The target is chaperone modulatory protein cbpM from Thiomonas.

Target sequence: MNAPSNANAAPLVGVVLEEQIDITVDQVCALCRVERTQIVHLVEEGVIDPMQPASAVAQWRFSGEALARARRAVRLQRELELNPAAAALVLDLLDEIAALREALRR

Starting antibody Fv, with its heavy (H:) and light (L:) chains each numbered sequentially: VH: QVELVQSGAEVKKPGESLKISCKGSGYTSENLIIGWVRQAPGKGLEWMGEILPHEGTTEYSPSFQGQVTISADKSISTAYLQWSSLKASDTAMYYCARRNRAILYFTYWGQGTLVTVSS VL: DIALTQPASVSGSPGQSITISCTGTSSDTGGYSPVSWYQQHPGKAPKLMIYEDSMRASGVSNRFSGSKSGNTASLTISGLQAEDEADYYCSSYVNSLKIFVFGGGTKLTVL

Folding the sequences together gives this model.
């Protein structure tokens, strides 16, 4: 119901969603189709981080970037049967590969 | 499976210095916090303090402020607890424990380092 | 001083339920801050059992449950088994001081 913060915007709804800041744990759970404990495990392993440190889980808020990373981690865990620590490592390696490929583009 | 591996047991005399270590495995999180917990023989757990290795920031329990130094070398994923001058009352088991900066509990614990200080 | 008070010991017979209390002395311990519970067998490192007052850690039996009312947190173990014999610690975060506090510990004996 809130008015949009940018009156000129919004032809790209999917991009706007991932740029949101202030996504709750329950929203991450709903969008990833996982239980709260699974999101807590991803935070425990450092796969994703909430925006405010040292707060109770119910008060956690996530960026759209954290949501996108959570979706990738959940997919890896389902498809490869990885525990959260293994999923964190795989995502870090994929980020490094992407960065190296970008550096090599000519 | 995350593992914290602590340095081996130490037998020391009062007045000696000591530095014990806690090495994490396979982890590069910028929000990893390593805490130190003391357990004197037959006694309970006492939180001593913690470090965020990425930033080098520390917090100490008032009971241990000025008594020990907590440090880290993030390039080798290792945190340290050190004394400049040990006392017999420093005889205890010392655990390191890990948490993410965003959570208020300790998910993983090291195996403990027994420090014995006696004449 | 900020403290979490636990009974020194509790006991029960196999199959019974027991409850261990953890009472804070200020609103920063036990009242407003989440409480976690740790189990420690002799010679072993502590193991997280309960976090956020009532959430079971991964792999922890549903015989373990946590709750909190006011400044008192409780750990309940139902269907008591011999392997439950251990020391149990509560812990909480004192936000104003940015420190953690552990309770004094409770030795559980299974008779």
């Amino acid at each position: 119901m809130n008015a949009p913060s940018n009156a000129n915007a919004a032809p790209l709804v999917g991009v706007v969603l991932e740029e949101q800041i202030d996504i709750t744990v329950d929203q991450v759970c709903a969008l990833c189709r996982v239980e709260r404990t699974q999101i807590v495990h991803l935070v425990e392993e450092g796969v994703i981080d909430p925006m405010q440190p040292a707060s109770a889980v119910a008060q956690w808020r996530f960026s759209g970037e954290a949501l996108a990373r959570a979706r990738r981690a959940v997919r890896l865990q389902r498809e490869l049967e990885l525990n959260p620590a293994a999923a964190a490592l795989v995502l870090d390696l994929l980020d490094e590969i992407a960065a190296l490929r970008e550096a090599l583009r000519r | 499976q995350v593992e914290l591996v602590q340095s081996g047991a130490e037998v020391k005399k009062p007045g000696e210095s000591l530095k014990i270590s806690c090495k994490g495995s396979g982890y590069t999180s910028e929000n990893l916090i390593i805490g130190w917990v003391r357990q004197a023989p037959g006694k309970g757990l006492e939180w001593m303090g913690e470090i965020l290795p990425h930033e080098g920031t520390t917090e100490y329990s008032p009971s241990f402020q000025g008594q020990v130094t907590i440090s880290a070398d993030k390039s080798i994923s290792t945190a340290y607890l050190q004394w400049s001058s040990l006392k017999a009352s420093d005889t205890a088991m010392y655990y390191c424990a890990r948490r993410n900066r965003a959570i208020l509990y300790f998910t993983y614990w090291g195996q403990g380092t027994l420090v014995t200080v006696s004449s | 001083d900020i403290a979490l008070t636990q009974p020194a010991s509790v006991s029960g017979s196999p199959g019974q339920s027991i409850t261990i209390s953890c009472t804070g002395t200020s609103s920063d311990t036990g009242g407003y801050s989440p409480v976690s519970w740790y189990q420690q067998h002799p010679g072993k490192a502590p193991k997280l059992m309960i976090y956020e007052d009532s959430m079971r850690a991964s792999g922890v039996s549903n015989r373990f449950s946590g709750s909190k009312s006011g400044n008192t947190a409780s750990l309940t173990i139902s269907g008591l088994q011999a392997e439950d014999e251990a020391d149990y610690y509560c812990s909480s975060y004192v936000n104003s001081l940015k420190i953690f506090v552990f309770g004094g510990g409770t030795k559980l004996t299974v008779l």

Nothing here has been assayed; all structures and effects on binding are a model's predictions.

Round 1 tests H:I103Y, at a CDR-H3 isoleucine that rests against target Trp60. The mutation is expected to hurt badly, so the starting design remains the reference, the best so far. The variant cannot be placed reliably on the target, perhaps because the aromatic ring is too bulky for this spot.

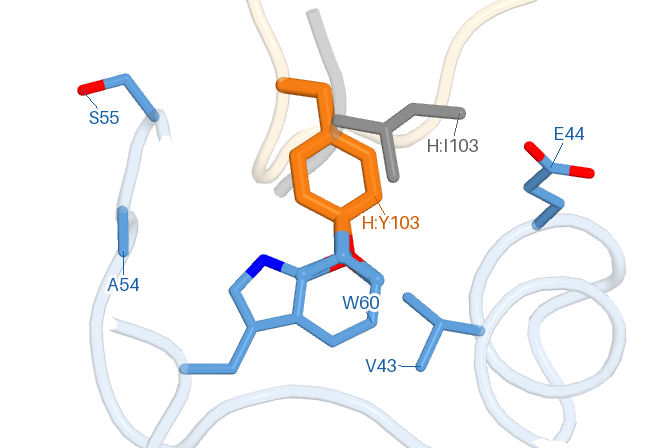
H:I103Y, with the old side chain gray, the new one orange, and target Val43, Glu44, Ala54, Ser55 and Trp60 blue. Throughout, dashed lines are the polar contacts of just the one model drawn; the discussion ignores those that don't recur across predictions.

Round 2 makes H:N100Q in CDR-H3. The asparagine touches target Val43 and hydrogen-bonds to its backbone and to target Asp49. The variant is a better predicted binder and becomes the reference. The longer glutamine lies against target Glu44 instead, and the backbone of H:Ala102 loses a hydrogen bond to target Trp60. These contacts do not explain the gain.

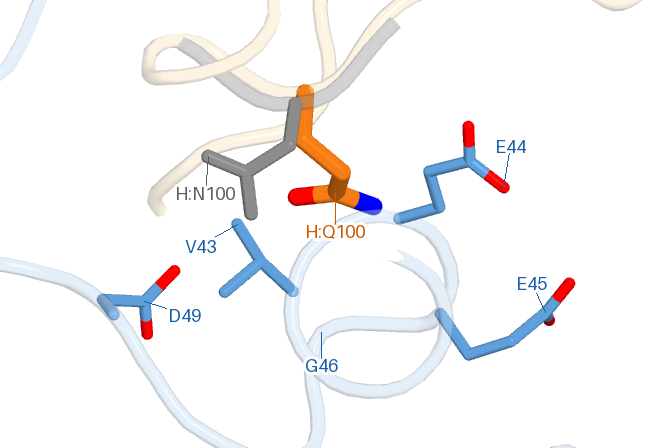
H:N100Q beside target Val43, Glu44 and Asp49.

Round 3 tries H:I103V. In the new reference, the isoleucine contacts target Val43, Glu44 and Trp60. This mutation is expected to hurt and is dropped. Valine reaches only the tryptophan, and L:Tyr93 loses touch with target Ala54. One carbon smaller, valine probably underfills the site.

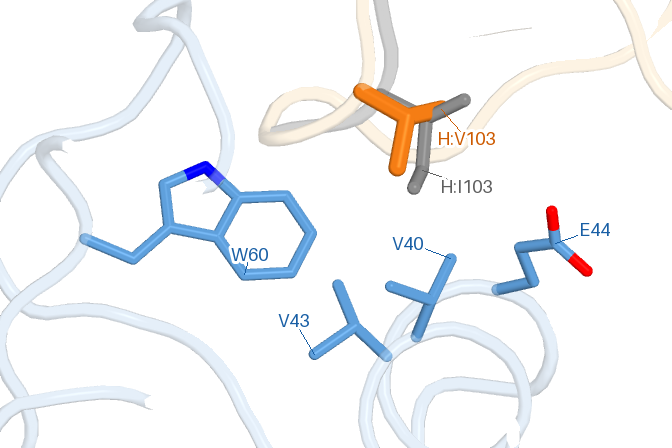
H:I103V with target Val40, Val43, Glu44 and Trp60.

In round 4, H:Y105P replaces a CDR-H3 tyrosine that leans on target Glu44 and hydrogen-bonds to it. The result is a far poorer predicted binder, and the reference stands. No dependable binding arrangement emerges. Proline lacks the aromatic ring and hydroxyl, and may also distort the loop.

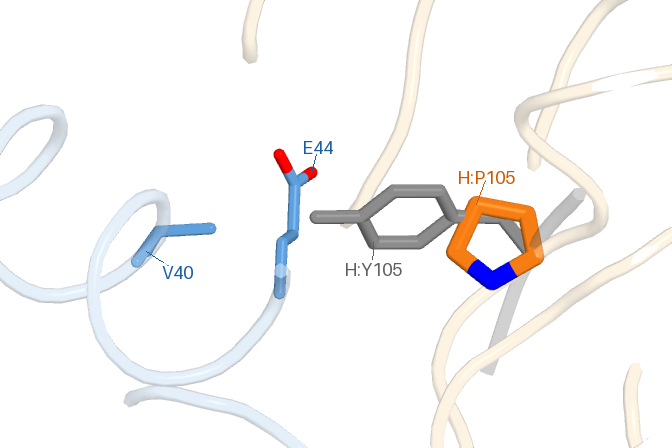
H:Y105P laid onto the reference pose, near target Val40 and Glu44.

Round 5 brings L:S54T to a CDR-L2 serine with no lasting target contact. Predicted binding is essentially unchanged, so serine stays. Threonine does not engage the target either, which likely makes its extra methyl unimportant.

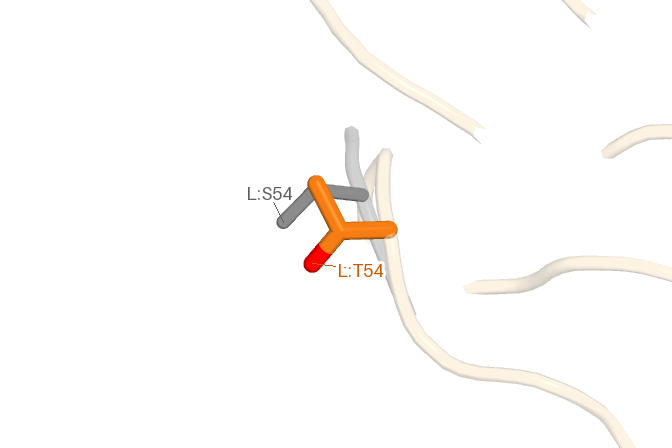
L:S54T, with no target residue close enough to draw.

Round 6 tests L:E52R. This CDR-L2 glutamate sits against target Ala56 and Val57 and hydrogen-bonds to the valine's backbone. The mutation is expected to hurt severely and is discarded. The modelled complex is too uncertain to assign contacts. Arginine is longer and oppositely charged, and presumably cannot replace glutamate as a hydrogen-bond acceptor.

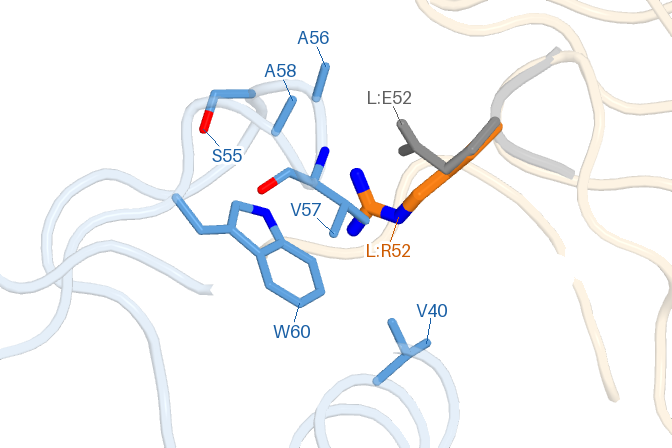
L:E52R overlaid on the reference pose, by target Ala56, Val57 and Trp60.

Round 7, H:Y108A, concerns a CDR-H3 tyrosine hydrogen-bonded to target Glu45. Alanine gives a poorer predicted binder, so tyrosine is retained. The small side chain has no stable hold on the target, and a new contact between H:Thr107 and target Glu44 apparently cannot repay the lost bond.

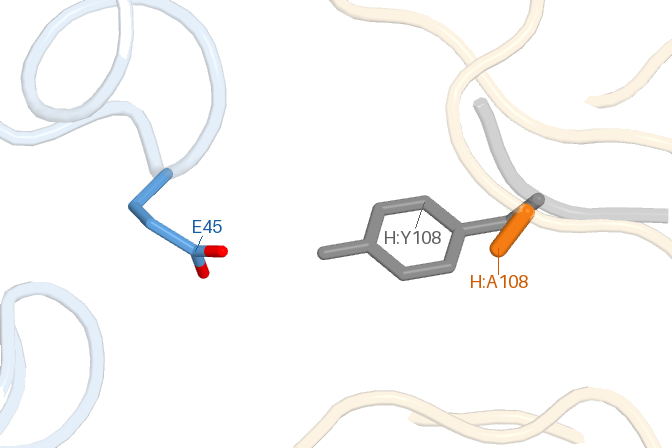
H:Y108A next to target Glu45.

Round 8 makes L:Y51F at a framework tyrosine that touches target Val40. The prediction is neutral and the reference is kept. Phenylalanine preserves the contact, suggesting that the ring supplies it without needing the hydroxyl.

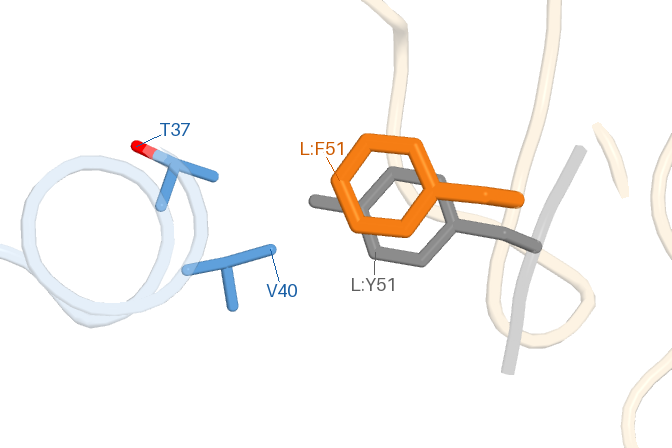
L:Y51F with target Thr37 and Val40.

In round 9, L:N95S changes a CDR-L3 asparagine that only grazes target Ala54. It is expected neither to help nor to hurt, and is not adopted. Serine makes no persistent contact, so that faint touch probably contributes little.

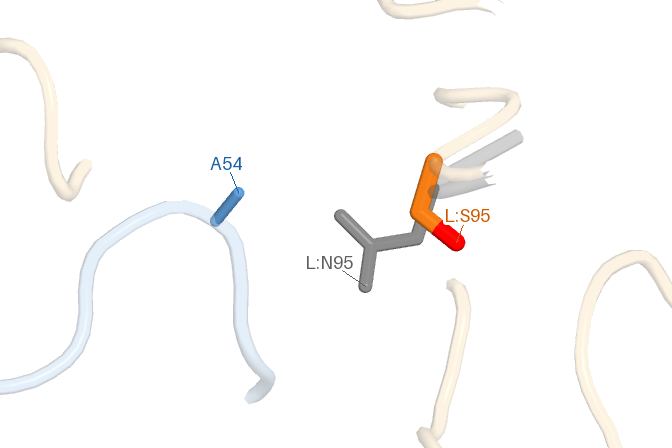
L:N95S near target Ala54.

Round 10 tries H:I103K, at the isoleucine nestled against target Val43, Glu44 and Trp60. This is a poorer predicted binder and is set aside. The antibody docks differently, with lysine forming a salt bridge to target Asp92. Taken with tyrosine and valine, this suggests that the original site suits a nonpolar side chain of isoleucine's size.

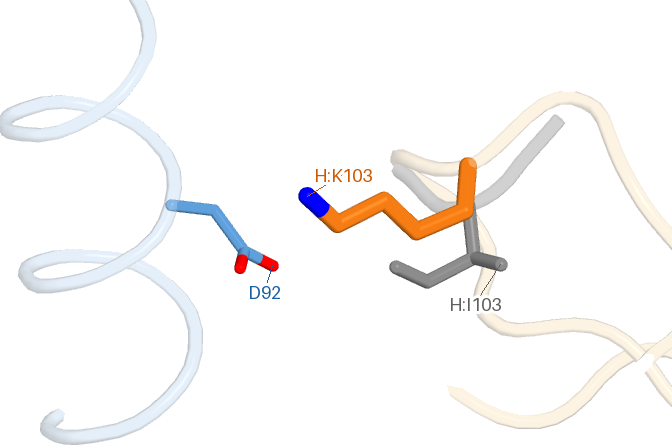
H:I103K with target Asp92, the reference laid onto the new pose.

Round 11 introduces L:E52S, replacing the glutamate that contacts target Ala56 and Val57 and bonds to the latter's backbone. The mutation is expected to hurt, and glutamate stays. Serine merely brushes target Val57. L:Pro34 shifts from target Ala56 to Ser55, while H:Ala102 and H:Leu104 lose target Trp60 and Ala54, respectively. The position seems to need both reach and an acceptor, and neither serine nor arginine offers both.

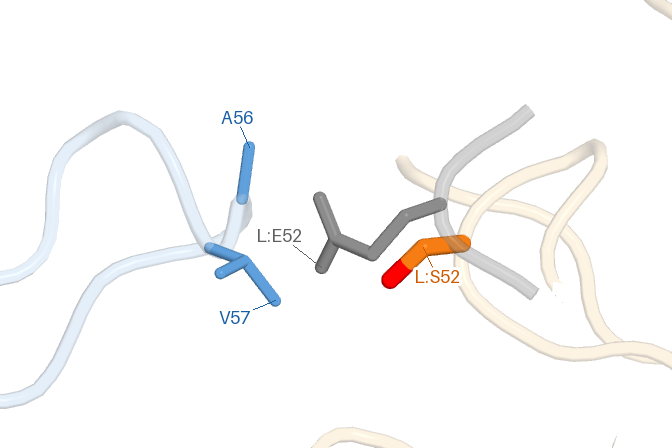
L:E52S beside target Ala56 and Val57.

Round 12 tests H:L32F, at a CDR-H1 leucine without a consistent target contact. It is expected to help and joins H:N100Q in the reference. Phenylalanine settles against target Glu45 and Gly46, while H:Tyr27 gains contacts with target Ala88 and Leu89 and a hydrogen bond to Asp92. Glycine leaves backbone exposed for a flat ring to cover, and both this and the tyrosine's new contacts may contribute.

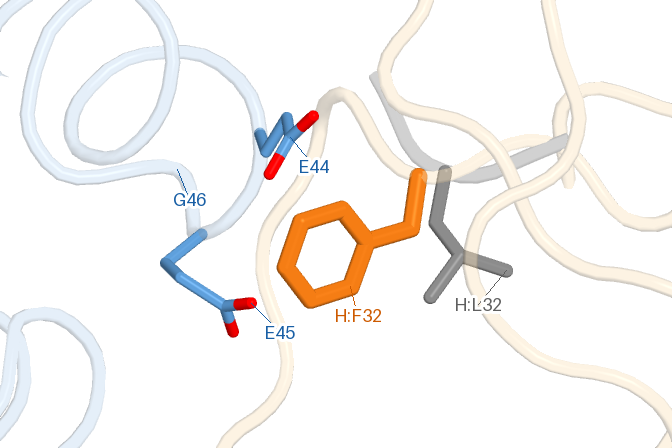
H:L32F with target Glu44, Glu45 and Gly46.

Round 13 makes H:L104I, where the CDR-H3 leucine lies along target Ala54 and Ser55. A better predicted binder results, and it becomes the reference. Isoleucine touches the same residues, so the contacts leave the gain unexplained. Branching closer to the backbone might steady the loop or fit more snugly.

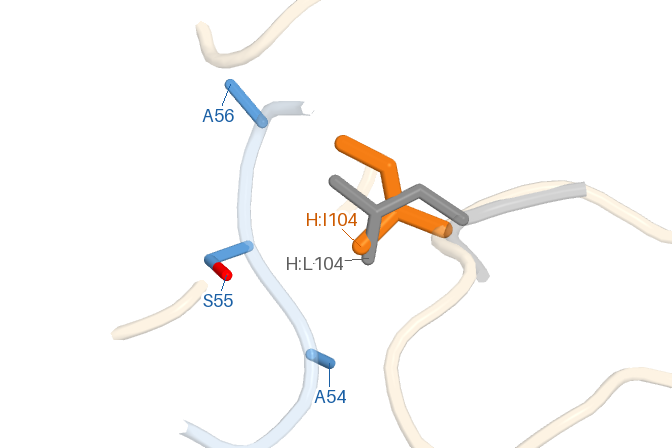
H:L104I alongside target Ala54, Ser55 and Ala56.

In round 14, H:R99W replaces a CDR-H3 arginine that just skims target Ala54. The mutation is expected to hurt and is not kept. Tryptophan finds no regular partner. H:Arg98 loses its salt bridge to target Glu45 and its hydrogen bond to the Glu44 backbone, and H:Arg101 loses its salt bridge to target Asp49. New contacts from H:Asn31, H:Ala102 and H:Thr107 apparently fall short, so H:Arg99 may matter by positioning its neighbours.

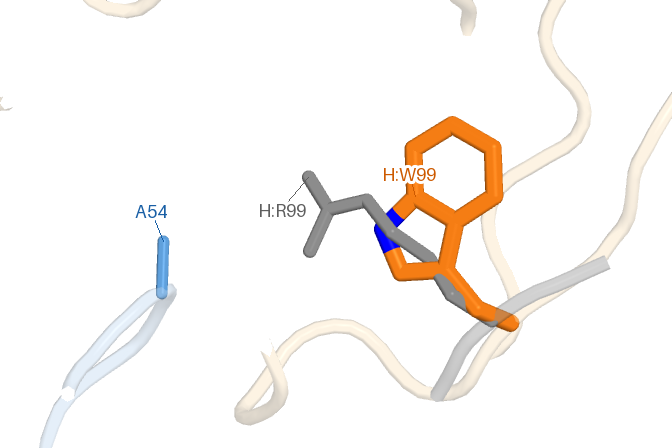
H:R99W near target Ala54.

Round 15 tries L:T29I, at a CDR-L1 threonine with no sustained target contact. Predicted binding stays about level, leaving the reference as it is. Isoleucine also goes unpartnered, probably because the position is too far from the target.

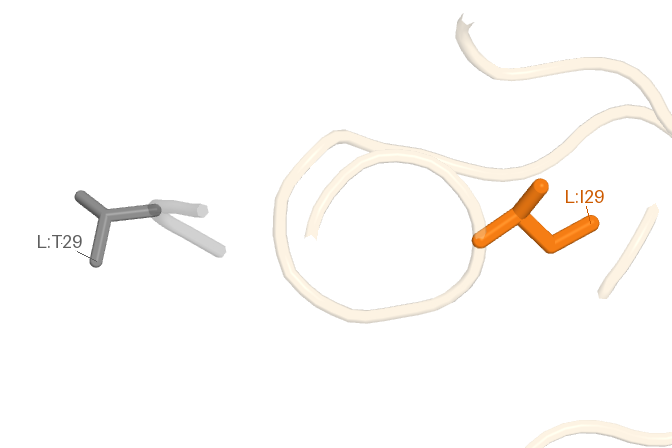
L:T29I, the reference laid onto the new pose, with no target residue in drawing range.

Round 16 tests H:I104M, at the isoleucine touching target Ala54 and Ser55. Methionine makes a poorer predicted binder, so isoleucine remains. Both contacts persist, but the backbone-to-backbone hydrogen bonds from H:Arg101 to target Ala54 and from H:Ala102 to target Ser55 disappear. L:Tyr93 also loses target Ala54, although H:Arg101 picks up target Pro53. Flexible methionine, and perhaps leucine too, may support the loop less well than beta-branched isoleucine.

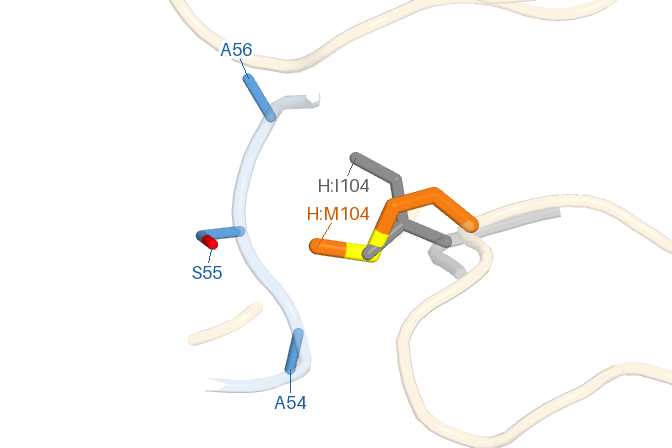
H:I104M with target Ala54, Ser55 and Ala56.

The best design overall is the reference from round 13, carrying H:L32F, H:N100Q and H:L104I. It is a far better predicted binder than the start, with a confidently modelled interface.

Final sequence: VH: QVELVQSGAEVKKPGESLKISCKGSGYTSENFIIGWVRQAPGKGLEWMGEILPHEGTTEYSPSFQGQVTISADKSISTAYLQWSSLKASDTAMYYCARRQRAIIYFTYWGQGTLVTVSS VL: DIALTQPASVSGSPGQSITISCTGTSSDTGGYSPVSWYQQHPGKAPKLMIYEDSMRASGVSNRFSGSKSGNTASLTISGLQAEDEADYYCSSYVNSLKIFVFGGGTKLTVL

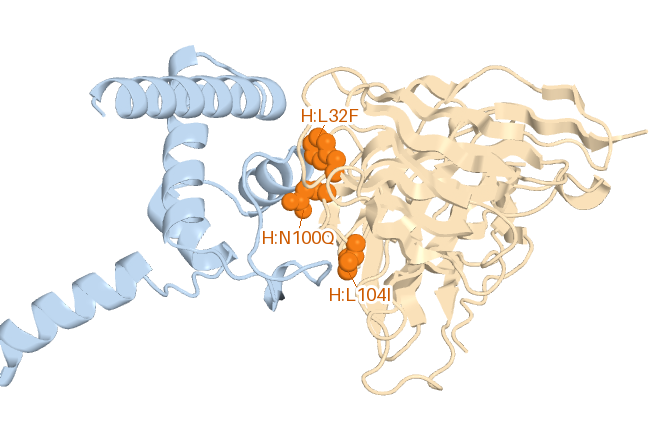
The whole final complex, with the target pale blue, the binder pale orange, and H:L32F, H:N100Q and H:L104I as orange spheres.

Against this target, the predictions favor an interface led by CDR-H3, with closely sized nonpolar side chains. Isoleucine is the preferred residue tried at H:103, against target Val43, Glu44 and Trp60, and at H:104, beside the backbone pairing with target Ala54 and Ser55.

Around these, they favor hydrogen-bond donors and positive charge facing the target's acidic residues: H:Tyr105 for Glu44, H:Tyr108 and H:Arg98 for Glu45, and H:Gln100 and H:Arg101 for Asp49 in the final model. Those two arginines are not tested directly. An aromatic ring at H:32 covers target Glu45 and Gly46, and glutamate at L:52 reaches the backbone of target Val57.

The changes to avoid are smaller, bulkier or charged residues at H:103, methionine at H:104, tryptophan at H:99, proline at H:105, alanine at H:108, and arginine or serine at L:52. The mutations tried at L:29, L:51, L:54 and L:95 are tolerated but bring no predicted gain.